A phenylalanine on one of the target's helices lies at the centre of this binding site, with leucines, an alanine and a tyrosine around it. The target is an RNA polymerase sigma factor 70 region 4 type 2 domain-containing protein from Rhodococcus, possibly just one domain of it, and the binder is an antibody Fv. Nothing here is measured in a laboratory: structures and binding effects alike are computational predictions.

Target sequence: MQVDSCRSAVLEAVEALPALERETLALVFYRGMSCDEVAATMKTTVDVVRDRLHVGARTLLAGVGGRL

Starting antibody: VH: QVQLVQSGAEVKKPGSSVKVSCKASGGSSSGYATSWVRQAPGQGLEWMGWIIPLLDVENYAQKFQGRVIITADESSNTAYMELNSLKSEDTAVYYCAKGRVRLSVTGGFLFSEPASIWGQGTMVTVSS VL: DIVLTQTPLSLPVSLGDQASISCRSSQSLLDRNGNNNLHWYLQKPGQSPKLLIYKVSNRFSGVPDRFSGSGSGTDFTLKISRVEAEDLGVYFCSQNLFLFRFTFGAGTKLELK

Backbone model:
């Protein structure tokens, strides 16, 4: 297992995320907020929240191991 | 408290397909990975794949790649597993199970908590 | 895929015995937060699997303290200090490192002598 290599790639991917995508991921997956709550907090729509989640998560997942 | 209820038992012929449903109730299951795990009679547990509907991503065990399709309908809070080209060896109980997806404290990676919510299982029998 | 090897596959006991089950991983289960992503499930006859222990040593809600887990890296152990009738069934170790492909050990059947 290339743990150190995977860790380095993940750290770089998170740092490269745009701020809105990073914040959205944190509110949902670290803070446990619903998409409705995040939309209200970030003063946007649920559709925009979902789009930010999709972009952010796919970037993080693509940065680790080349697979899901 | 989230509960998972699966569709009823199925009897299928070889070469056909089966689609098993898994409906979540009693709370939000947003932010969960839903896995499908099967167990042939007298055998162990075999992971088939997972879906994270909120992220629109899925992953499959290599053994099932190309034969299994895992989907979710967020409006009905229901996940589905479809297994194609059934063989007698596919006779098993099929479980859905949910684990919460989390982001590390550092924001460095996504991970799943181990599945703590399990459906009751769906028996699928494949026979001529 | 990460292979999990459980021993023994069958463990006959008397009620009140101590029981010990081993799980060995083909590669380290340590993540970047310092957690080993090895978990234990119990499946009683006719039931769905139930989570017992997560991240090596953490008892899931409602799990009695006679269950304990230990280990790191590739070698892990589940212990039951005094086996009760309700503990009989099949124990599986499981890993879910990095949202990759999850795997299970083959199971250890805890049964009466």
């Amino acid at each position: 297992m290339q743990v150190d290599s995977c860790r380095s790639a993940v750290l770089e991917a998170v740092e490269a995320l745009p701020a809105l995508e990073r914040e959205t991921l944190a509110l949902v997956f670290y803070r446990g907020m619903s998409c409705d709550e995040v939309a209200a907090t970030m003063k946007t729509t649920v559709d925009v929240v979902r789009d930010r989640l999709h972009v952010g998560a796919r970037t993080l997942l693509a940065g680790v191991g080349g697979r899901l | 408290q989230v509960q998972l209820v699966q569709s009823g038992a199925e009897v299928k012929k070889p070469g056909s397909s089966v689609k098993v449903s898994c409906k979540a109730s009693g709370g939000s299951s947003s932010g969960y990975a839903t896995s499908w795990v099967r167990q042939a009679p007298g055998q162990g547990l075999e992971w088939m794949g997972w879906i994270i509907p909120l992220l629109d991503v899925e992953n499959y065990a290599q053994k099932f790649q190309g034969r299994v399709i895992i989907t979710a309908d967020e409006s009905s809070n229901t996940a589905y597993m479809e297994l194609n080209s059934l063989k007698s060896e596919d006779t098993a109980v099929y479980y859905c199970a949910k684990g919460r997806v989390r982001l590390s404290v550092t924001g460095g990676f996504l991970f799943s908590e181990p599945a703590s919510i399990w459906g009751q299982g769906t028996m699928v029998t494949v026979s001529s | 895929d990460i292979v999990l090897t459980q021993t023994p596959l069958s463990l006959p006991v008397s009620l009140g015995d101590q029981a010990s089950i081993s799980c060995r991983s083909s590669q380290s289960l340590l993540d970047r937060n310092g957690n080993n992503n090895l978990h234990w499930y119990l499946q009683k006859p006719g039931q769905s699997p139930k989570l017992l222990i997560y991240k090596v040593s953490n008892r899931f809600s409602g799990v009695p303290d006679r269950f304990s887990g230990s280990g790191s890296g590739t070698d892990f152990t589940l212990k039951i200090s005094r086996v009760e009738a309700e503990d009989l069934g099949v124990y599986f170790c499981s890993q879910n490192l990095f949202l990759f492909r999850f795997t299970f050990g083959a199971g250890t059947k805890l049964e009466l002598k």

Numbering runs sequentially along each chain, not by an antibody scheme. Antibody residues are marked heavy or light, and unmarked residues belong to the target.

At the start, that phenylalanine, F29, touches heavy L54 and L55 from CDR-H2 and heavy V101, L103 and L110 from CDR-H3. Heavy E74, in the framework, forms a salt bridge with R50, while light R32 sits near the like-charged R7. Each design is compared with the reference, the best design so far, which is initially the starting antibody.

Do heavy S116N and light F100L damage binding to the target?

Prediction: They don't; binding is stable, and the reference stays. Heavy position 116 in CDR-H3 has no lasting contact as either serine or asparagine. In CDR-L3, light F100 only grazes L68, whereas the leucine rests against it. Elsewhere, heavy R100 gains a hydrogen bond to the G32 backbone and heavy L110 leaves A57, so small gains and losses may cancel.

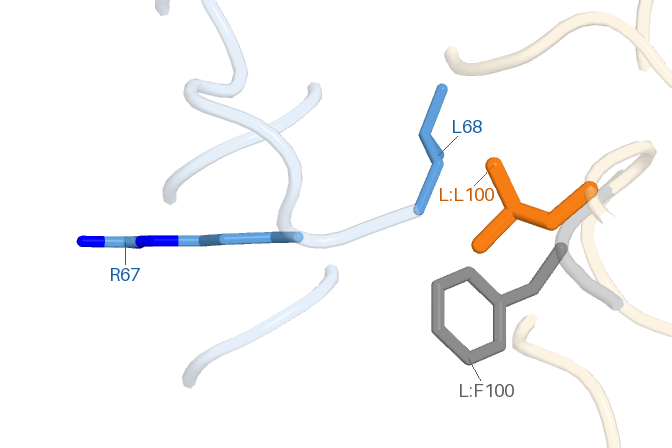
Light F100L near R67 and L68, with the old side chain gray, the new one orange and target residues blue. Only one of the repeated predictions is pictured each time, with dashes for its possible hydrogen bonds; the text goes by what most predictions agree on, which may be fewer bonds.

Where does a design with heavy L54F and heavy R102W land relative to the reference?

Prediction: Below it. In the reference, heavy L54 nestles against F29, C35 and L53, and heavy R102 hydrogen-bonds to the F29 backbone. With both turned aromatic, the model cannot place the antibody reliably. The rings may be too bulky here, but neither mutation can be blamed individually.

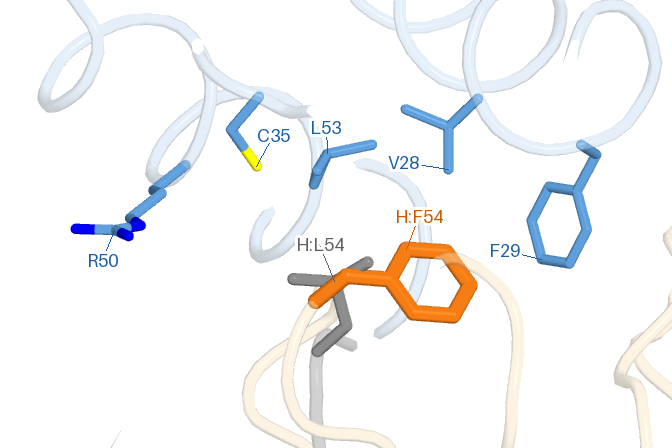
Heavy L54F with V28, F29, C35, R50 and L53.

Would light F98Y strengthen how the antibody grips the target?

Prediction: Yes, greatly, and this design becomes the reference. The phenylalanine in CDR-L3 has no persistent contact, while the tyrosine lies against V64. Tyrosine keeps the ring and adds a hydroxyl, which may suit a partly exposed position at the edge of an interface. No hydrogen bond from it to the target appears, however, and the new contact hardly explains so large a gain.

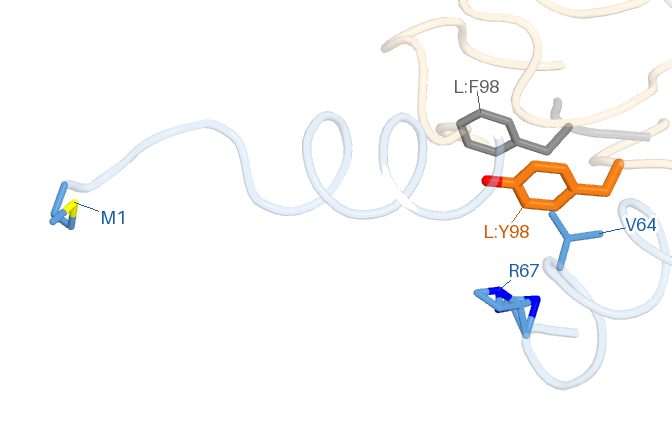
Light F98Y with M1, V64 and R67.

Suppose someone swaps in light D31I. Is that an upgrade for binding?

Prediction: No, a large downgrade. The aspartate in CDR-L1 holds no steady contact with the target, and the isoleucine merely brushes R7, so direct contacts do not account for the loss. The aspartate may support its loop's shape, or its negative charge may ease the approach to R7.

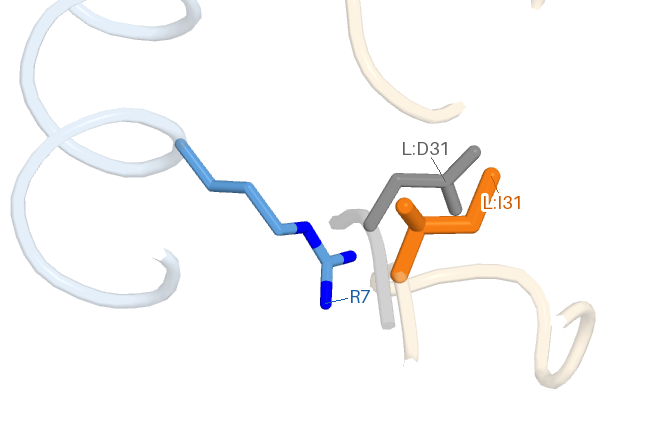
Light D31I near R7, with the old antibody laid onto the new pose.

Is pairing heavy R102V with light Y98M favourable or unfavourable for binding?

Prediction: Strongly unfavourable. Heavy R102 only skims F29 and Y30 in this reference, while light Y98 rests on V64. The mutant has no dependable pose, so its contacts cannot be read. Replacing the tyrosine ring with a flexible methionine is a plausible cause, though a branched valine could also disturb CDR-H3.

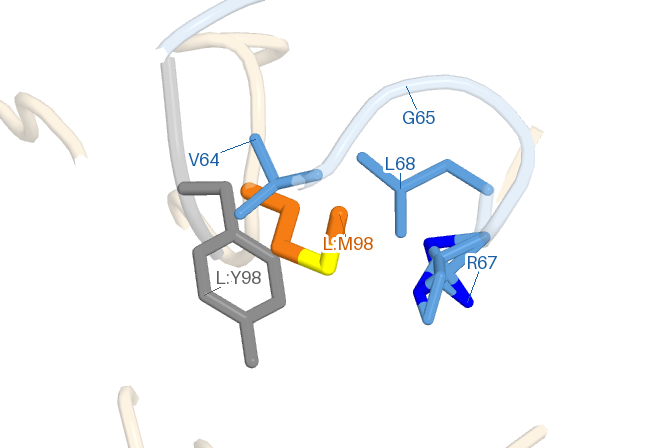
Light Y98M with V64, G65, R67 and L68, the variant laid onto the earlier design's pose.

Is a design with light Y98L and light F100Y affinity-enhancing, affinity-reducing or neutral?

Prediction: Affinity-reducing, by a wide margin. Light Y98 touches V64 and light F100 touches V64 and G65, but neither replacement keeps a steady contact. CDR-L3 seems to lose its hold on the target's C-terminal stretch. A tyrosine is evidently not interchangeable between nearby positions, although the two effects cannot be separated.

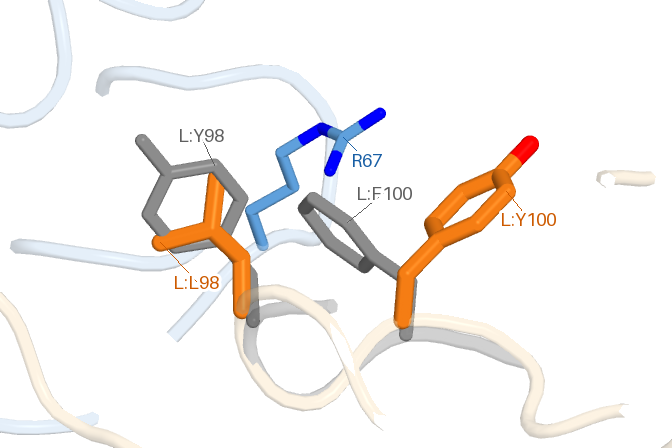
Light F100Y and light Y98L near R67, with the old antibody laid onto the new pose.

Do heavy V57G and heavy T106Q harm binding?

Prediction: They do; binding suffers. Heavy V57 in CDR-H2 leans on L61, and glycine has no side chain to do the same. Heavy T106 in CDR-H3 just reaches V10, a touch the glutamine does not retain. The backbone hydrogen bond from heavy D56 to R58 also disappears, suggesting that the glycine may loosen its loop.

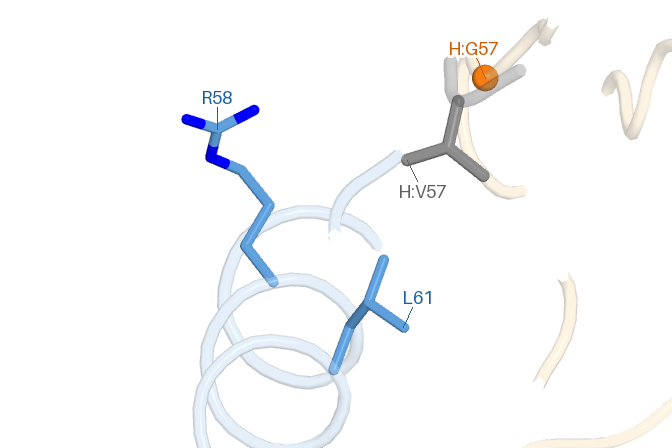
Heavy V57G with R58 and L61.

Where do heavy R102I and light F100N place the antibody relative to the reference?

Prediction: Below it. The isoleucine loses the arginine's faint contact with F29 and Y30, and the small, polar asparagine gives up V64 and G65. The pose shifts: new backbone hydrogen bonds form to H54 and R67, but the one to R58 goes, as do the contacts of heavy L54 with C35 and heavy L103 with A26. The new bonds apparently fail to compensate.

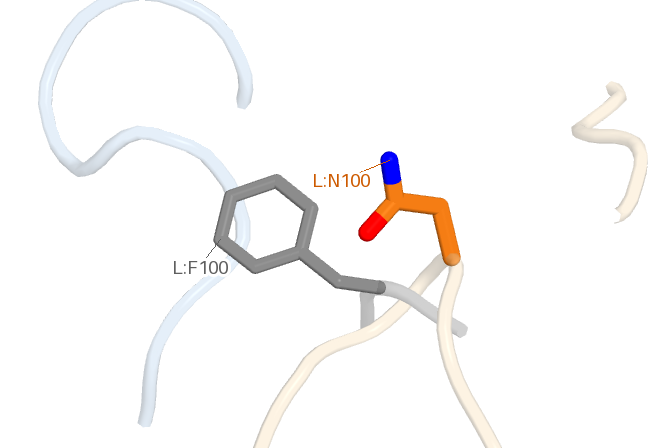
Light F100N, with the old antibody laid onto the new pose and no target residue close enough to draw.

Would heavy L54Q together with heavy S104W tighten the grip?

Prediction: No, they weaken it greatly. Heavy L54 fits against F29, C35 and L53, while heavy S104 has no regular contact. The mutant yields no trustworthy pose. A polar amide is probably a poor match for that greasy patch, but the large tryptophan in CDR-H3 could also be responsible.

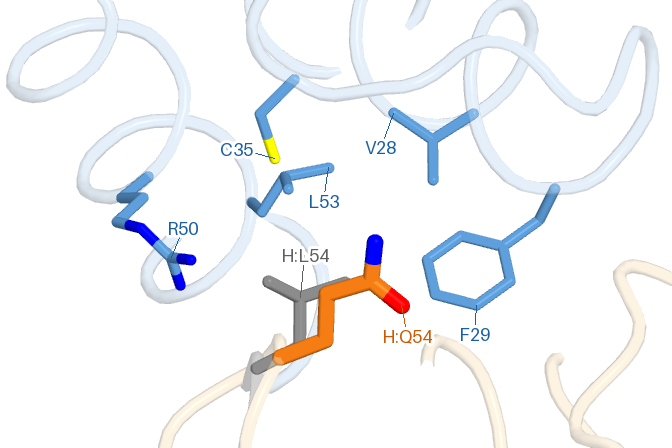
Heavy L54Q with V28, F29, C35, R50 and L53.

Suppose heavy L54A goes in alone. Is that an upgrade?

Prediction: No, a steep downgrade. Alanine is nonpolar but probably too short to span F29, C35 and L53 as leucine does, and the model finds no convincing pose. This mutation isolates the position. Read alongside the phenylalanine and glutamine designs, it suggests that both the size and the nonpolar character of leucine matter.

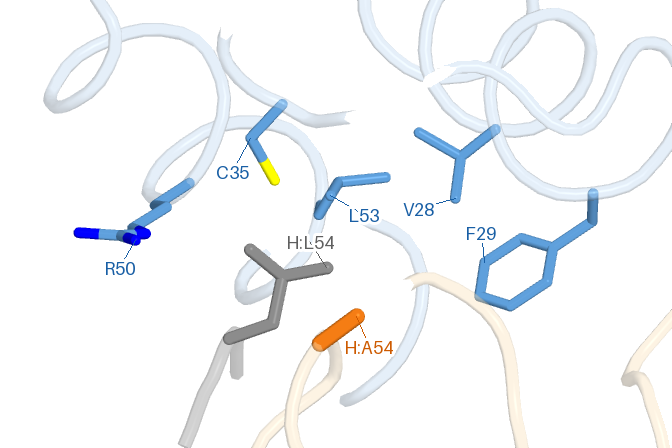
Heavy L54A with V28, F29, C35, R50 and L53.

Is combining heavy G108F with light R32L favourable or unfavourable?

Prediction: Favourable, and this design becomes the reference. Heavy G108 in CDR-H3 hardly reaches V10, V14 and L60, whereas the phenylalanine settles against L17, R22, L25 and Y30, a largely hydrophobic surface suited to a ring. Light R32 touches V10 and hydrogen-bonds to the G63 backbone. The leucine gives up that bond but lies against R7 and V10 without bringing a positive charge.

The surroundings adjust too. Heavy L110 gains L60 and heavy L55 and D56 form backbone hydrogen bonds with H54, while those to R58 and F29 are lost, as is the contact of heavy L54 with C35. Either mutation, or both, may supply the gain.

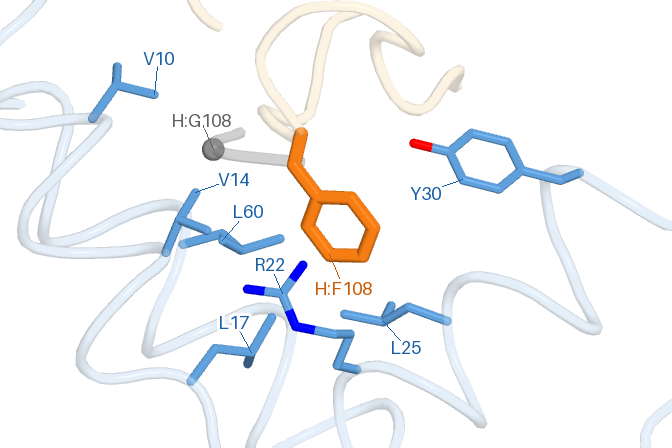
Heavy G108F with V10, V14, L17, R22, L25, Y30 and L60.

Does light R101H count as affinity-enhancing, affinity-reducing or neutral?

Prediction: Neutral, so the reference is unchanged. The arginine in CDR-L3 has no consistent contact, and the histidine meets L68. As with light F100L, touching the target's terminal residue brings no clear benefit, perhaps because a chain end is mobile.

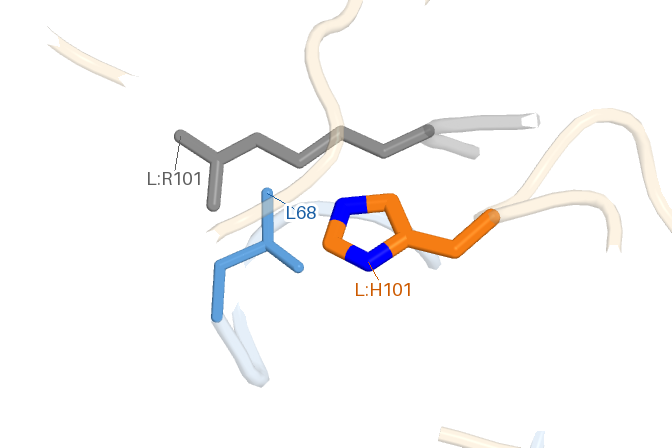
Light R101H beside L68.

Do heavy G31R and light F100E impair binding?

Prediction: They don't; binding improves, and this design becomes the reference. Heavy G31 in CDR-H1 has no stable contact, but the long arginine reaches the backbone of V28 and M33, where carbonyl oxygens can accept its hydrogen bonds. Light E100 keeps the phenylalanine's contact with V64 and adds a hydrogen bond to the G65 backbone. Heavy F108 also picks up A26. Both mutations add polar bonds to the target's main chain, and their shares of the credit are unknown.

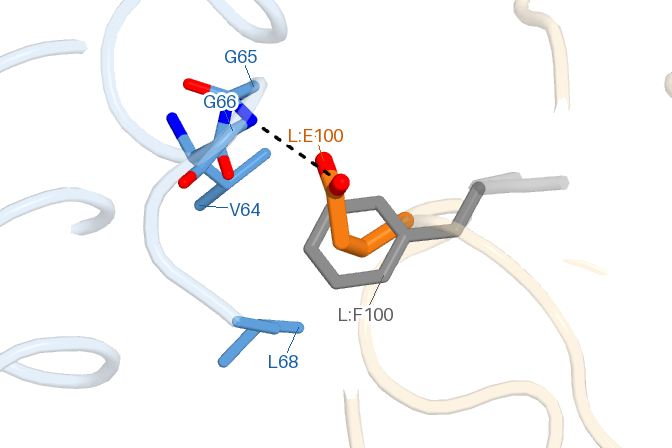
Light F100E with V64, G65, G66 and L68.

Where does a design carrying heavy F108Q and light Q27F land against the reference?

Prediction: Far below it. Heavy F108 is bedded among V14, L17, R22, L25, A26 and Y30, while the glutamine touches V64 instead. Light Q27 in CDR-L1 scarcely meets M1, and its replacement makes no lasting contact. The pose moves, heavy R31 loses its hydrogen bonds, and heavy F109 takes up F29 as heavy V101 leaves it. Emptying the hydrophobic pocket is the likelier cause, though it is not tested alone.

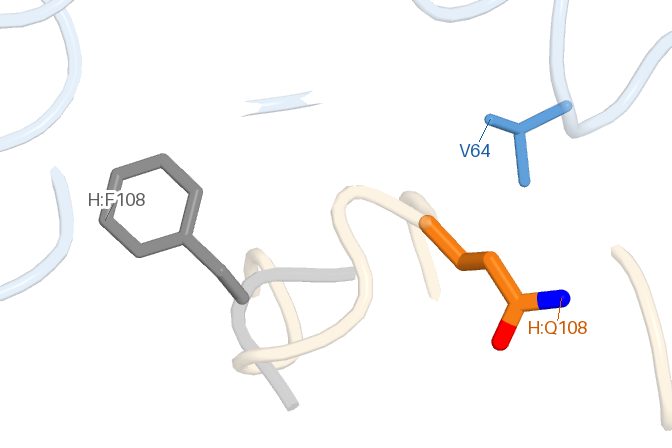
Heavy F108Q near V64, with the old antibody laid onto the new pose.

Would heavy P53Q strengthen the hold on the target?

Prediction: No, binding stays roughly where it is, and the reference stands. The proline in CDR-H2 hydrogen-bonds to R50 through its backbone, while the glutamine only glances off R50. That bond seems dispensable, and the proline side chain does not appear essential.

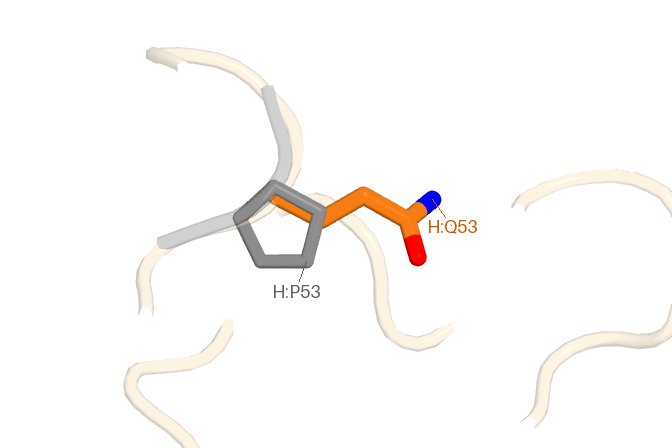
Heavy P53Q, with no target residue close enough to draw.

Suppose heavy L103N is swapped in. Is that an upgrade for binding?

Prediction: No, a major downgrade. The leucine in CDR-H3 lies against L25, F29 and Y30, and the asparagine keeps the aromatic partners but loses L25. Heavy F108 also slips from L25 and Y30, and heavy S104 loses its backbone hydrogen bond to Y30, despite new contacts elsewhere with F29 and L61. A polar side chain here probably unsettles the whole hydrophobic cluster.

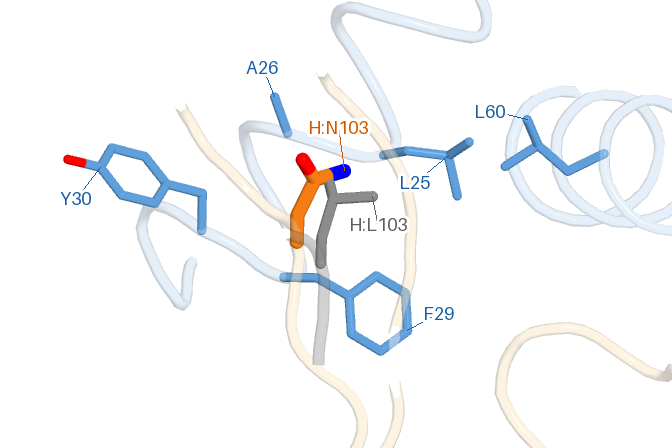
Heavy L103N with L25, A26, F29, Y30 and L60.

Is heavy L55Q favourable or unfavourable for binding?

Prediction: Very unfavourable. Like the leucine, the glutamine contacts F29, L53 and A57 and keeps the backbone hydrogen bond to H54. It even adds a bond to the L53 backbone. Elsewhere, heavy V57 gains A57 and R58, while heavy F108 loses A26 and light Y98 loses C6. The contacts alone do not explain so large a drop, but burying an amide among nonpolar groups may cost more than the new bond repays.

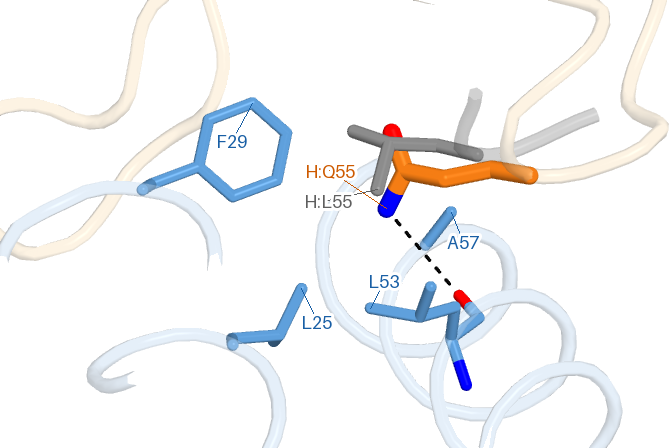
Heavy L55Q with L25, F29, L53 and A57.

The best design overall carries heavy G31R and G108F with light R32L, F98Y and F100E. It is predicted to bind far better than the starting antibody, and its interface is modelled with confidence.

Final antibody: VH: QVQLVQSGAEVKKPGSSVKVSCKASGGSSSRYATSWVRQAPGQGLEWMGWIIPLLDVENYAQKFQGRVIITADESSNTAYMELNSLKSEDTAVYYCAKGRVRLSVTGFFLFSEPASIWGQGTMVTVSS VL: DIVLTQTPLSLPVSLGDQASISCRSSQSLLDLNGNNNLHWYLQKPGQSPKLLIYKVSNRFSGVPDRFSGSGSGTDFTLKISRVEAEDLGVYFCSQNLYLERFTFGAGTKLELK

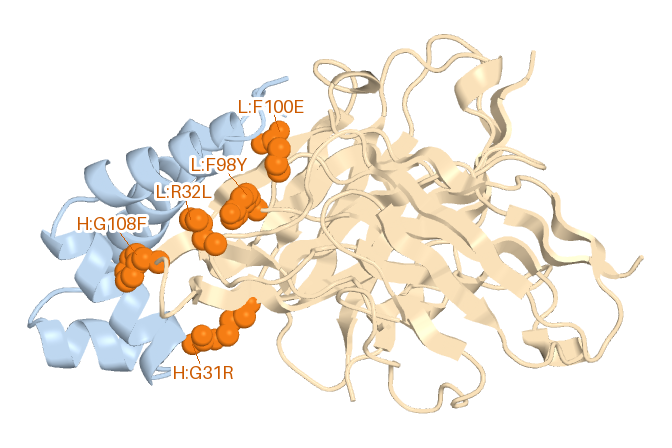
The final complex, with the target pale blue, the antibody pale orange and side chains that differ from the start as orange spheres.

The predictions favour a hydrophobic core around F29. Leucines at heavy 54, 55 and 103 cover the surface formed by L25, F29, Y30, L53 and A57, and each has a single mutation showing a large predicted cost for replacing it. Heavy V101 and L110 complete this cover, with heavy V57 on L61. An aromatic ring at heavy 108 appears to suit the adjoining pocket between V14, L17, L25 and Y30.

Around that core, the models favour tyrosine at light 98, which ends up against C6 and V10, and retaining aspartate at light 31. With less certainty, since they arrive in pairs, they support leucine at light 32 beside R7, and arginine at heavy 31 and glutamate at light 100 bonding to the target's backbone. The salt bridge from heavy E74 to R50 is present in the final design but untested. What the predictions advise against is shrinking the core leucines or making them polar, even in return for a hydrogen bond, and counting on extra contact with terminal L68 to improve binding.